# Mutations in an antibody Fv against a bacterial deaminase-reductase domain protein

The target was a bacterial bifunctional deaminase-reductase C-terminal domain-containing protein.

Target sequence: MPKVIYYVASSLDGFIATEDNSLDWLLSFGFASFQDHYDSFIAGIGAIIMGAETYEWIRREQPGTWDYGELPCLVLTHRELQAPPGSGVRFVSGDPEPILEEAMLHAGGRNVWVVGGGDVAAQFADAGLLDELWITYMPVALGTGRPLLPVRNPISGMHLVGTTSFNGGAAELRFARG

Starting Fv: VH: EVQLVESGGGLVQPGGSLRLSCAASGFTISHHRIHWVRQAPGKGLEWVGWIRSYNGNTDYADSVKGRFTISADTSKNTAYLQMNSLRAEDTAVYYCARSFFFEYYWGQGTLVTVSS VL: DIQMTQSPSSLSASVGDRVTITCRASQDIRRNLAWYQQKPGKAPKLLIYSAKYLESGVPSRFSGSGSGTDFTLTISSLQPEDFATYYCQQYGSSNLTFGQGTKVEIK

Computed backbone of the complex, before any changes:
Amino acid sequence: MPKVIYYVASSLDGFIATEDNSLDWLLSFGFASFQDHYDSFIAGIGAIIMGAETYEWIRREQPGTWDYGELPCLVLTHRELQAPPGSGVRFVSGDPEPILEEAMLHAGGRNVWVVGGGDVAAQFADAGLLDELWITYMPVALGTGRPLLPVRNPISGMHLVGTTSFNGGAAELRFARG
Amino acid sequence: EVQLVESGGGLVQPGGSLRLSCAASGFTISHHRIHWVRQAPGKGLEWVGWIRSYNGNTDYADSVKGRFTISADTSKNTAYLQMNSLRAEDTAVYYCARSFFFEYYWGQGTLVTVSS
Amino acid sequence: DIQMTQSPSSLSASVGDRVTITCRASQDIRRNLAWYQQKPGKAPKLLIYSAKYLESGVPSRFSGSGSGTDFTLTISSLQPEDFATYYCQQYGSSNLTFGQGTKVEIK
């Protein structure tokens, strides 16, 4: 059964970005220690979903590349944005359930990755559509920022199904629904 | 681990042809752009071109347009640089590289010598 | 294409010296700049990405700064293993370009 996975990095105190959407606190740790884990994760992914702020951040910060290749990618926005040439990017709006159905159709029996941000992940969580949380905690506290998972209603019944430690002091916790 | 291994370099006469290979392991090239970069003896680094293997899109530096072709075989997880109409100034170590978010990973290079 | 102008082209320094290398882009590349170290016969080794962040395993004596068009690599106290050629590289567009390099030699 394909899973819907929120795979993201967080500060120790539960933020995914500063209030002004900076990721400098995360970028300073580099990516080398996480590469094998990411490559294993992405190999099981058939489609991705992200919000417009996340999409625009990626396009701005990596202007000559699109690291997701041709993976189907649904970007939640009402705006007319441009997709990277040769990408699987589509711009969609509306309720989480139809959006997930479209993503699952394209995923071909593989998992769906909700990239973020936290508001988008919370929409899927509030609709009962997130199956797993893969949260990498970076050894930093931000004090304020964009919340990791700002659900409207508390979520319970999650179980720890794994952990991974990384060089540099980061650790991933993986939770799954019961 | 991520590895890129270049091969196929050697001695070739001006006007000749040579094909270089960039064999990837530890990742799938279809999700990445693969770049070719060269370095003439005692000189700096010069970008040659790139390929996005999933759709075949390429781009090239002006110095090699029309003479060099980048291709990929995703079933072999390998990118290629076909070099035609070689000139003495194409003598260089040729590297392949790929990005991972904000970082680039390089192979060890393969030497191409264009000489009579 | 975005041109990268690196200076100086070479410098002589002693162990323990502070070394500064600059790189200028012909247009705004934000922080999309990397610094590489290359020793003879070896592939370039990444030192700095996104203008200021150290690659894993790179000594803290290396630092990068700048954004937009003007960038600096600093070695705070030069060590014997730091005698090499250094390159800046922009990735603010799909076509990569490099500075011409700075050779750091022992005085």
């Amino acid at each position: 059964m394909p899973k819907v996975i929120y795979y993201v990095a967080s500060s120790l105190d539960g933020f995914i970005a500063t209030e002004d959407n900076s990721l400098d606190w995360l970028l300073s740790f580099g990516f080398a220690s996480f590469q094998d884990h990411y490559d294993s994760f992405i190999a099981g992914i058939g489609a991705i979903i992200m919000g417009a702020e996340t999409y625009e951040w990626i396009r701005r910060e990596q202007p000559g590349t699109w690291d997701y290749g041709e993976l189907p990618c649904l970007v939640l926005t009402h705006r007319e944005l441009q997709a990277p040439p040769g990408s699987g990017v589509r711009f969609v709006s509306g309720d989480p359930e139809p959006i997930l159905e479209e993503a699952m159709l394209h995923a071909g029996g593989r998992n769906v990755w909700v990239v973020g941000g936290g508001d988008v992940a919370a929409q899927f969580a509030d609709a009962g559509l997130l199956d797993e949380l893969w949260i990498t905690y970076m050894p930093v506290a931000l004090g304020t920022g964009r919340p990791l998972l700002p659900v409207r209603n508390p979520i319970s019944g999650m179980h720890l199904v794994g952990t991974t430690s990384f060089n540099g002091g980061a650790a991933e916790l993986r939770f799954a629904r019961g | 681990e991520v590895q890129l291994v270049e091969s196929g370099g050697g001695l070739v006469q001006p006007g000749g042809s040579l094909r270089l290979s960039c064999a990837a392991s530890g990742f799938t090239i279809s999700h990445h752009r693969i770049h070719w970069v060269r370095q003439a003896p005692g000189k700096g680094l010069e970008w040659v071109g790139w390929i996005r293997s999933y759709n075949g899109n390429t781009d090239y530096a002006d110095s090699v347009k029309g003479r060099f072709t980048i291709s990929a075989d995703t079933s072999k997880n390998t990118a290629y640089l076909q070099m035609n109409s070689l000139r003495a100034e194409d003598t260089a170590v040729y590297y392949c590289a790929r990005s991972f978010f904000f970082e680039y990973y390089w192979g060890q290079g393969t030497l191409v010598t264009v000489s009579s | 294409d975005i041109q990268m102008t690196q200076s100086p082209s070479s410098l002589s320094a002693s162990v323990g010296d502070r070394v500064t290398i600059t790189c200028r882009a012909s247009q705004d590349i934000r922080r999309n700049l990397a610094w590489y170290q290359q020793k003879p016969g070896k592939a370039p080794k990444l030192l700095i990405y996104s203008a200021k962040y150290l690659e894993s395993g790179v000594p803290s004596r290396f630092s990068g700064s700048g954004s937009g068009t003007d960038f600096t690599l600093t070695i705070s106290s030069l060590q014997p293993e730091d005698f090499a050629t250094y390159y800046c590289q922009q990735y603010g567009s799909s076509n990569l370009t490099f500075g011409q390099g700075t050779k750091v030699e022992i005085k």

All structures and interface effects described here were predicted by computation rather than measured.

## CDR-L2, its neighboring framework and CDR-H3

The first candidate, light p.Lys52Asn + p.Tyr53Trp (numbered sequentially along each chain), was predicted to be damaging relative to the starting Fv, the initial reference. It removed a positive charge and enlarged an aromatic ring in CDR-L2. Neither Fv could be placed reliably on the target, so contacts offered no explanation.

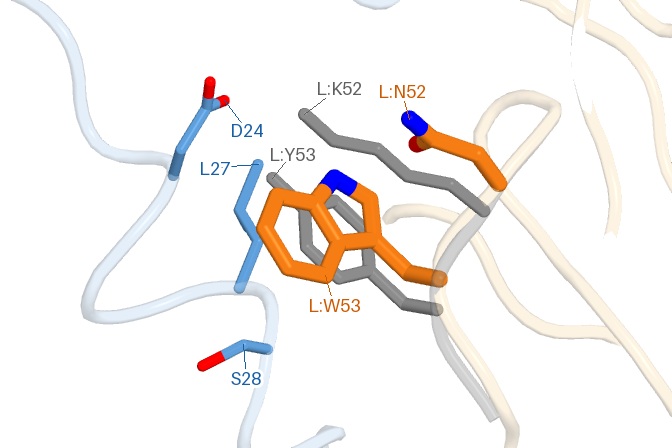
Light p.Lys52Asn + p.Tyr53Trp, with old side chains in gray, new ones in orange, and target Asp24, Leu27 and Ser28 in blue. Throughout, dashed lines are the polar contacts of just the one model drawn; the discussion ignores those that don't recur across predictions.

Heavy p.Phe100Leu was expected to reduce affinity. It exchanged a CDR-H3 ring for a smaller aliphatic group, and the binding mode remained uncertain.

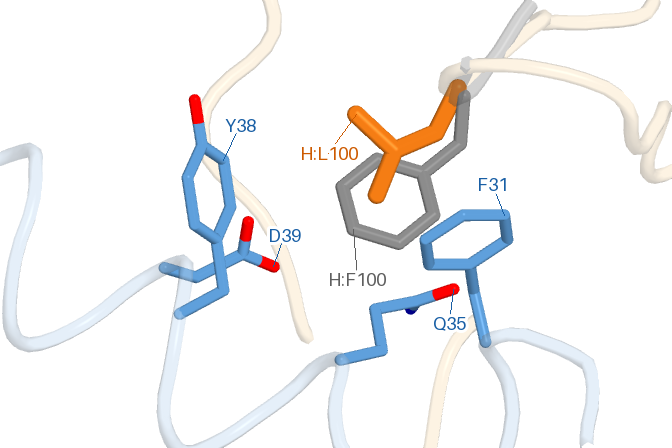
Heavy p.Phe100Leu with target Phe31, Gln35, Tyr38 and Asp39.

The pair heavy p.Phe101Arg + p.Phe102Trp was also predicted to be damaging. Charge and bulk entered the loop together, and with no dependable complex, neither could be singled out.

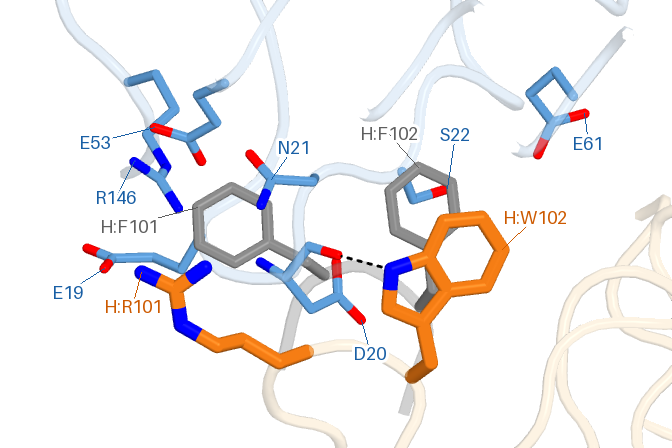
Heavy p.Phe101Arg + p.Phe102Trp, with the old binder overlaid on the new pose, and target Glu19, Asp20, Glu53 and Glu61.

Reduced affinity was likewise expected for heavy p.Phe101Trp, which kept the position aromatic but enlarged it. The orientation of the Fv was still unresolved.

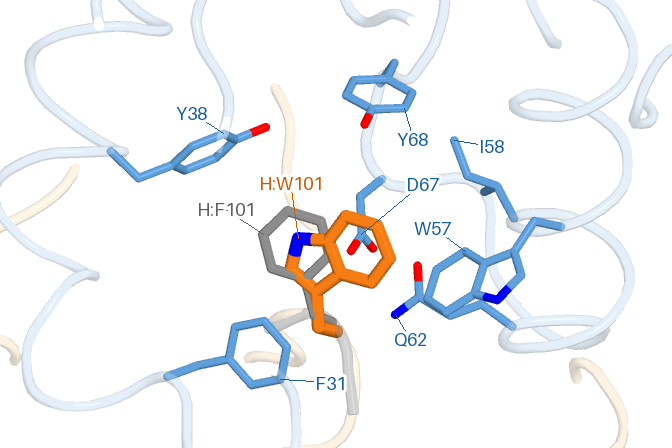
Heavy p.Phe101Trp with target Phe31, Tyr38, Trp57 and Asp67.

Light p.Tyr49Lys was predicted to be damaging. A flexible cation replaced a framework ring beside CDR-L2, again without interpretable contacts.

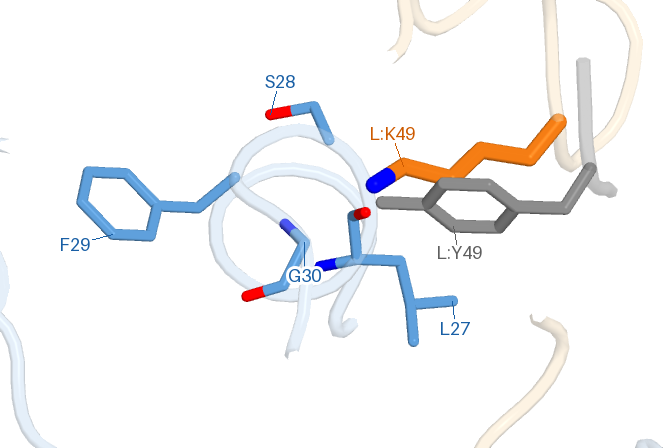
Light p.Tyr49Lys with target Leu27, Ser28, Phe29 and Gly30.

Heavy p.Phe102Leu was predicted to be advantageous and became the reference. The complex could now be modelled with confidence, with heavy Leu102 resting against target Leu27 and Phe31. Leucine may have fitted this hydrophobic patch more easily than a rigid ring, although there were no reliable earlier contacts for comparison.

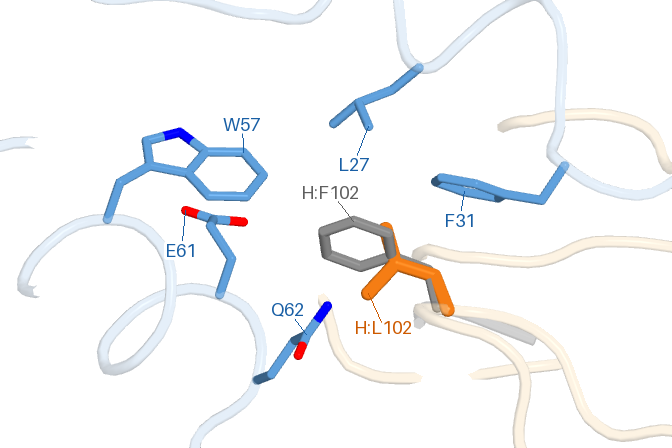
Heavy p.Phe102Leu with target Leu27, Phe31, Trp57 and Gln62.

Combining heavy p.Phe101Tyr + light p.Tyr53His was expected to reduce affinity sharply. In the reference, heavy Phe101 lay against target Phe31 and Tyr38, while light Tyr53 hydrogen-bonded to target Asp24 and covered Leu27 and Ser28. The candidate lost its well-defined placement. A hydroxyl among aromatic rings, or a smaller, more polar ring over target Leu27, could have been costly, but the two effects were not separated.

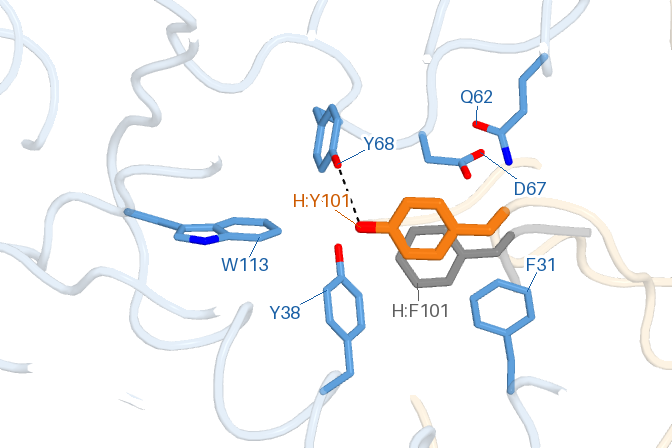
Heavy p.Phe101Tyr with target Phe31, Tyr38, Gln62 and Asp67.

## CDR-L1 and CDR-H3

In CDR-L1, light p.Arg30Leu was predicted to be damaging. Light Arg30 had leaned on target Arg60 despite their like charges. Leucine removed that repulsion yet left the binding mode uncertain, suggesting that neutrality alone was insufficient beside this polar surface.

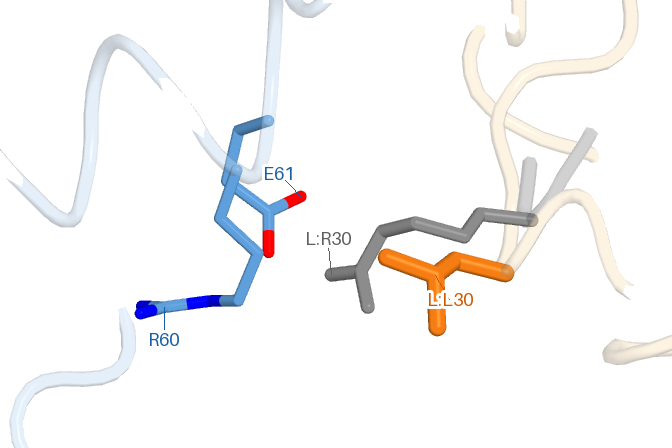
Light p.Arg30Leu with target Arg60 and Glu61.

A large reduction in affinity was expected from heavy p.Phe100Val. The phenylalanine had nestled among target Phe31, Phe34, Gln35 and Tyr38, whereas the valine candidate had no dependable placement. A short, branched side chain probably could not span this largely aromatic surface.

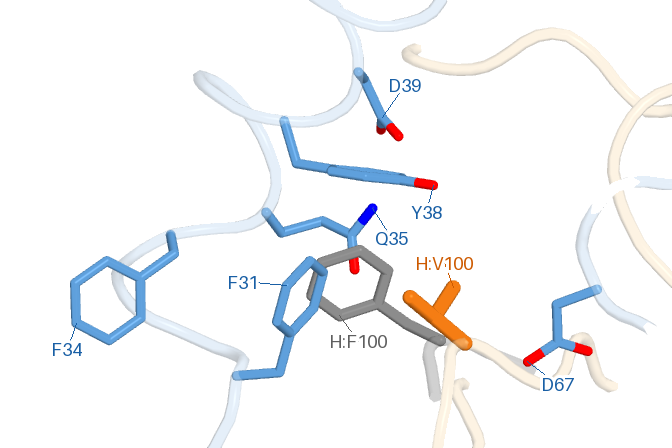
Heavy p.Phe100Val with target Phe31, Phe34, Gln35 and Tyr38.

At the same position, heavy p.Phe100Arg was predicted to be severely damaging. Arginine offered length but brought charge to a mostly nonpolar site, and no reliable complex emerged. Together with leucine and valine, it pointed to a preference for a flat hydrophobic ring.

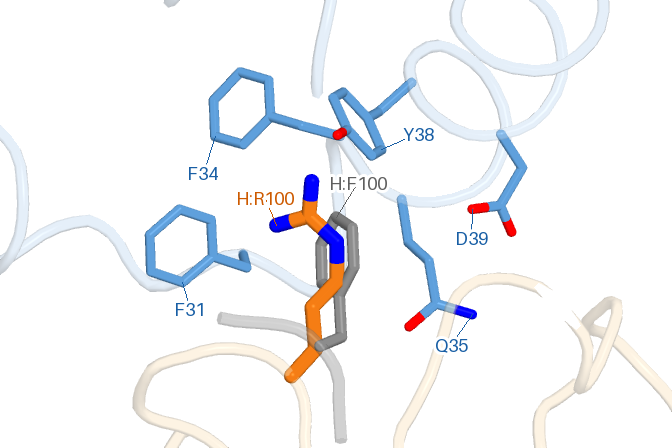
Heavy p.Phe100Arg with target Phe31, Phe34, Gln35, Tyr38 and Asp39.

Heavy p.Tyr105Glu was expected to reduce affinity greatly. The tyrosine had only grazed target Gln35, too little contact to explain why the candidate could no longer be positioned. The ring may have supported the shape of CDR-H3, or the added negative charge may have suited this acidic target poorly.

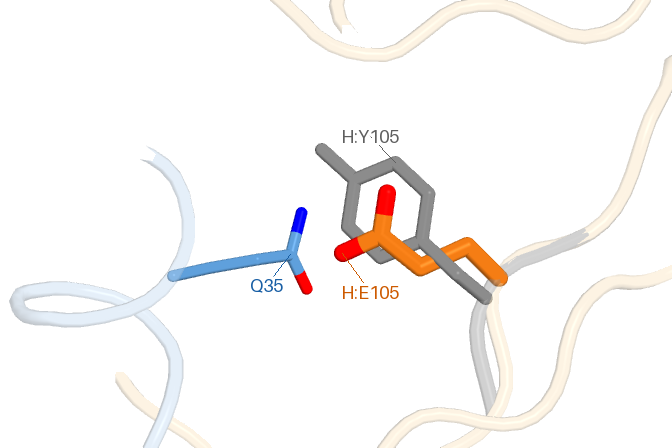
Heavy p.Tyr105Glu with target Gln35.

## The light-chain loops

Light p.Arg30Tyr was expected to enhance affinity and was carried into the reference. Tyrosine preserved the packing against target Arg60 and replaced the repulsion with a hydrogen bond. Leucine's side chain could form no such bond, which may explain their different outcomes. Elsewhere, the backbone of heavy Phe101 gained a hydrogen bond to target Gln62, while heavy Arg98 lost its salt bridge to target Asp39.

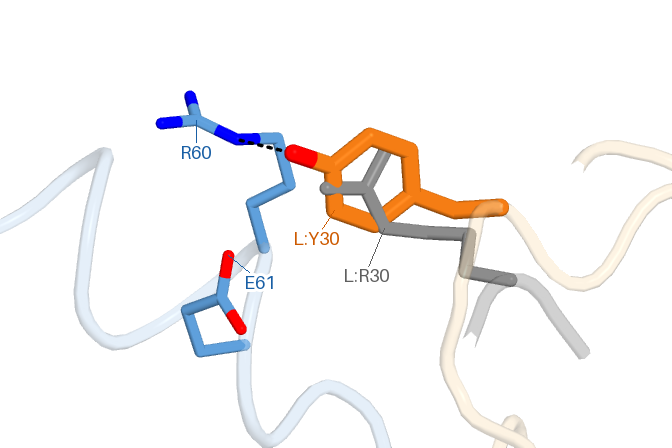
Light p.Arg30Tyr with target Arg60 and Glu61.

Light p.Tyr53Phe, predicted to be highly advantageous, became the next reference. Removing the hydroxyl sacrificed a hydrogen bond to target Asp24, but the ring stayed against target Asp24 and Leu27 and now also met Ser28. The salt bridge between heavy Arg98 and target Asp39 returned. Packing apparently mattered more here than the hydrogen bond, which may not have repaid the cost of stripping water from its partners.

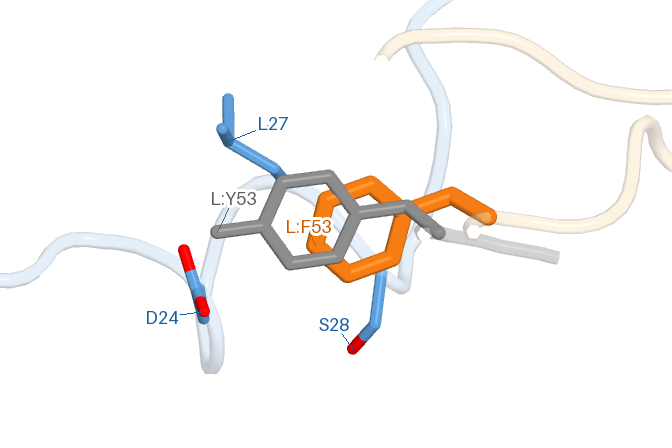
Light p.Tyr53Phe with target Asp24, Leu27 and Ser28.

## CDR-H3 and CDR-H2

Enhanced affinity was expected for heavy p.Ser99Gln, which was retained. Serine had only brushed target Asp67, and the longer glutamine also made light contact with target Gln62 and Thr65. Heavy Arg33 shifted its hydrogen bond from the backbone of target Gly64 to that of Trp66. Meanwhile, heavy Tyr54 lost contact with target Glu70, and the heavy Arg98 salt bridge broke again. A longer amide plausibly suited this polar loop, but these mixed changes did not clearly account for the gain.

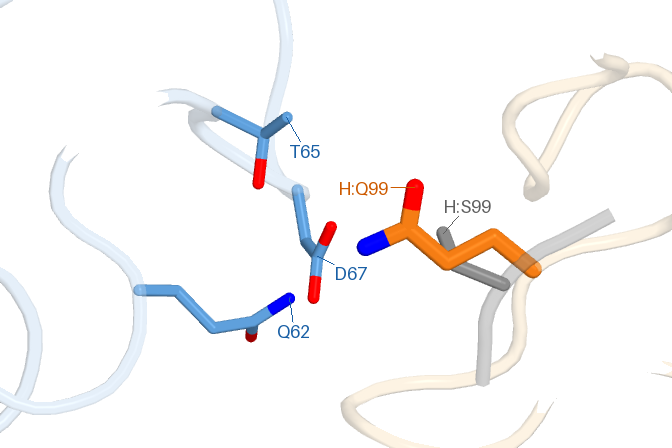
Heavy p.Ser99Gln with target Gln62, Thr65 and Asp67.

In CDR-H2, heavy p.Arg52Phe + p.Asn55Asp was predicted to be strongly advantageous and was kept. Heavy Arg52 had rested on target Gly69, whereas phenylalanine reached Tyr68 as well. Heavy Asp55 maintained asparagine's packing against target Glu70 and added a hydrogen bond to its backbone, although this brought two negative charges close together. Heavy Asn57 also gained a hydrogen bond to target Glu70, heavy Phe27 met target Gln35, and heavy Phe101 traded its backbone bond to target Gln62 for contact with Asp67. Broader coverage of the target loop may have outweighed the repulsion, but neither mutation could be credited individually.

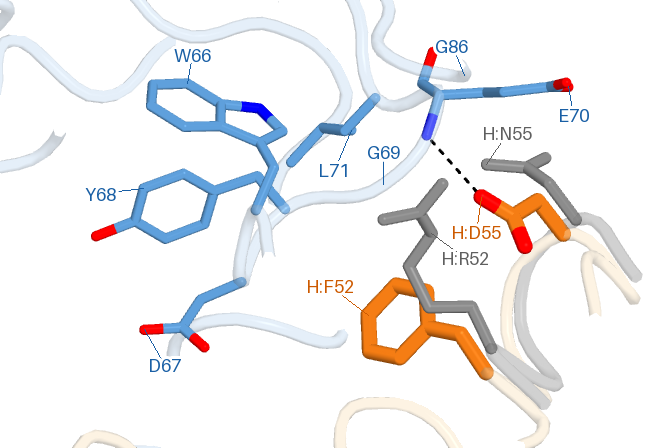
Heavy p.Arg52Phe + p.Asn55Asp with target Tyr68, Gly69, Glu70 and Leu71.

## The interface as a whole

The best design combined heavy p.Arg52Phe + p.Asn55Asp + p.Ser99Gln + p.Phe102Leu with light p.Arg30Tyr + p.Tyr53Phe. Its interface was confidently modelled, and its expected affinity was far above that of the starting Fv.

Final Fv: VH: EVQLVESGGGLVQPGGSLRLSCAASGFTISHHRIHWVRQAPGKGLEWVGWIFSYDGNTDYADSVKGRFTISADTSKNTAYLQMNSLRAEDTAVYYCARQFFLEYYWGQGTLVTVSS VL: DIQMTQSPSSLSASVGDRVTITCRASQDIYRNLAWYQQKPGKAPKLLIYSAKFLESGVPSRFSGSGSGTDFTLTISSLQPEDFATYYCQQYGSSNLTFGQGTKVEIK

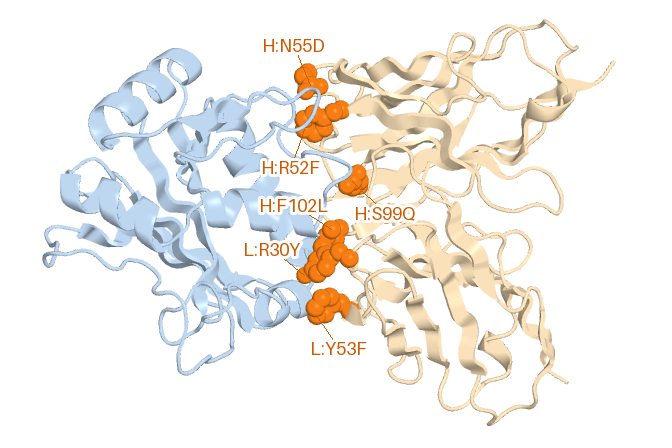
The final complex, with the target in pale blue, the binder in pale orange, and side chains differing from the start as orange spheres.

The predictions favored a hydrophobic CDR-H3 center around target Phe31 and Tyr38, with phenylalanine at heavy positions 100 and 101 and the smaller leucine at 102. Along the target loop from Thr65 to Glu70, they favored heavy Gln99, which in the final model hydrogen-bonded to target Thr65, and the pairing of aromatic heavy Phe52 with the hydrogen-bond acceptor Asp55.

On the light chain, the preferred side chains were a hydrogen-bonding aromatic at position 30, facing target Arg60 and Glu61, and a plain phenyl ring at 53, over target Leu27. Light Tyr49 and Lys52 were retained, the former bonding to the target backbone at Leu27 and Gly30 and the latter forming a salt bridge with target Asp24.

The predictions disfavored shrinking or charging heavy Phe100, enlarging heavy Phe101, and placing leucine at light position 30. They also argued against charged replacements for light Tyr49 and heavy Tyr105, even though the latter had scarcely met the target.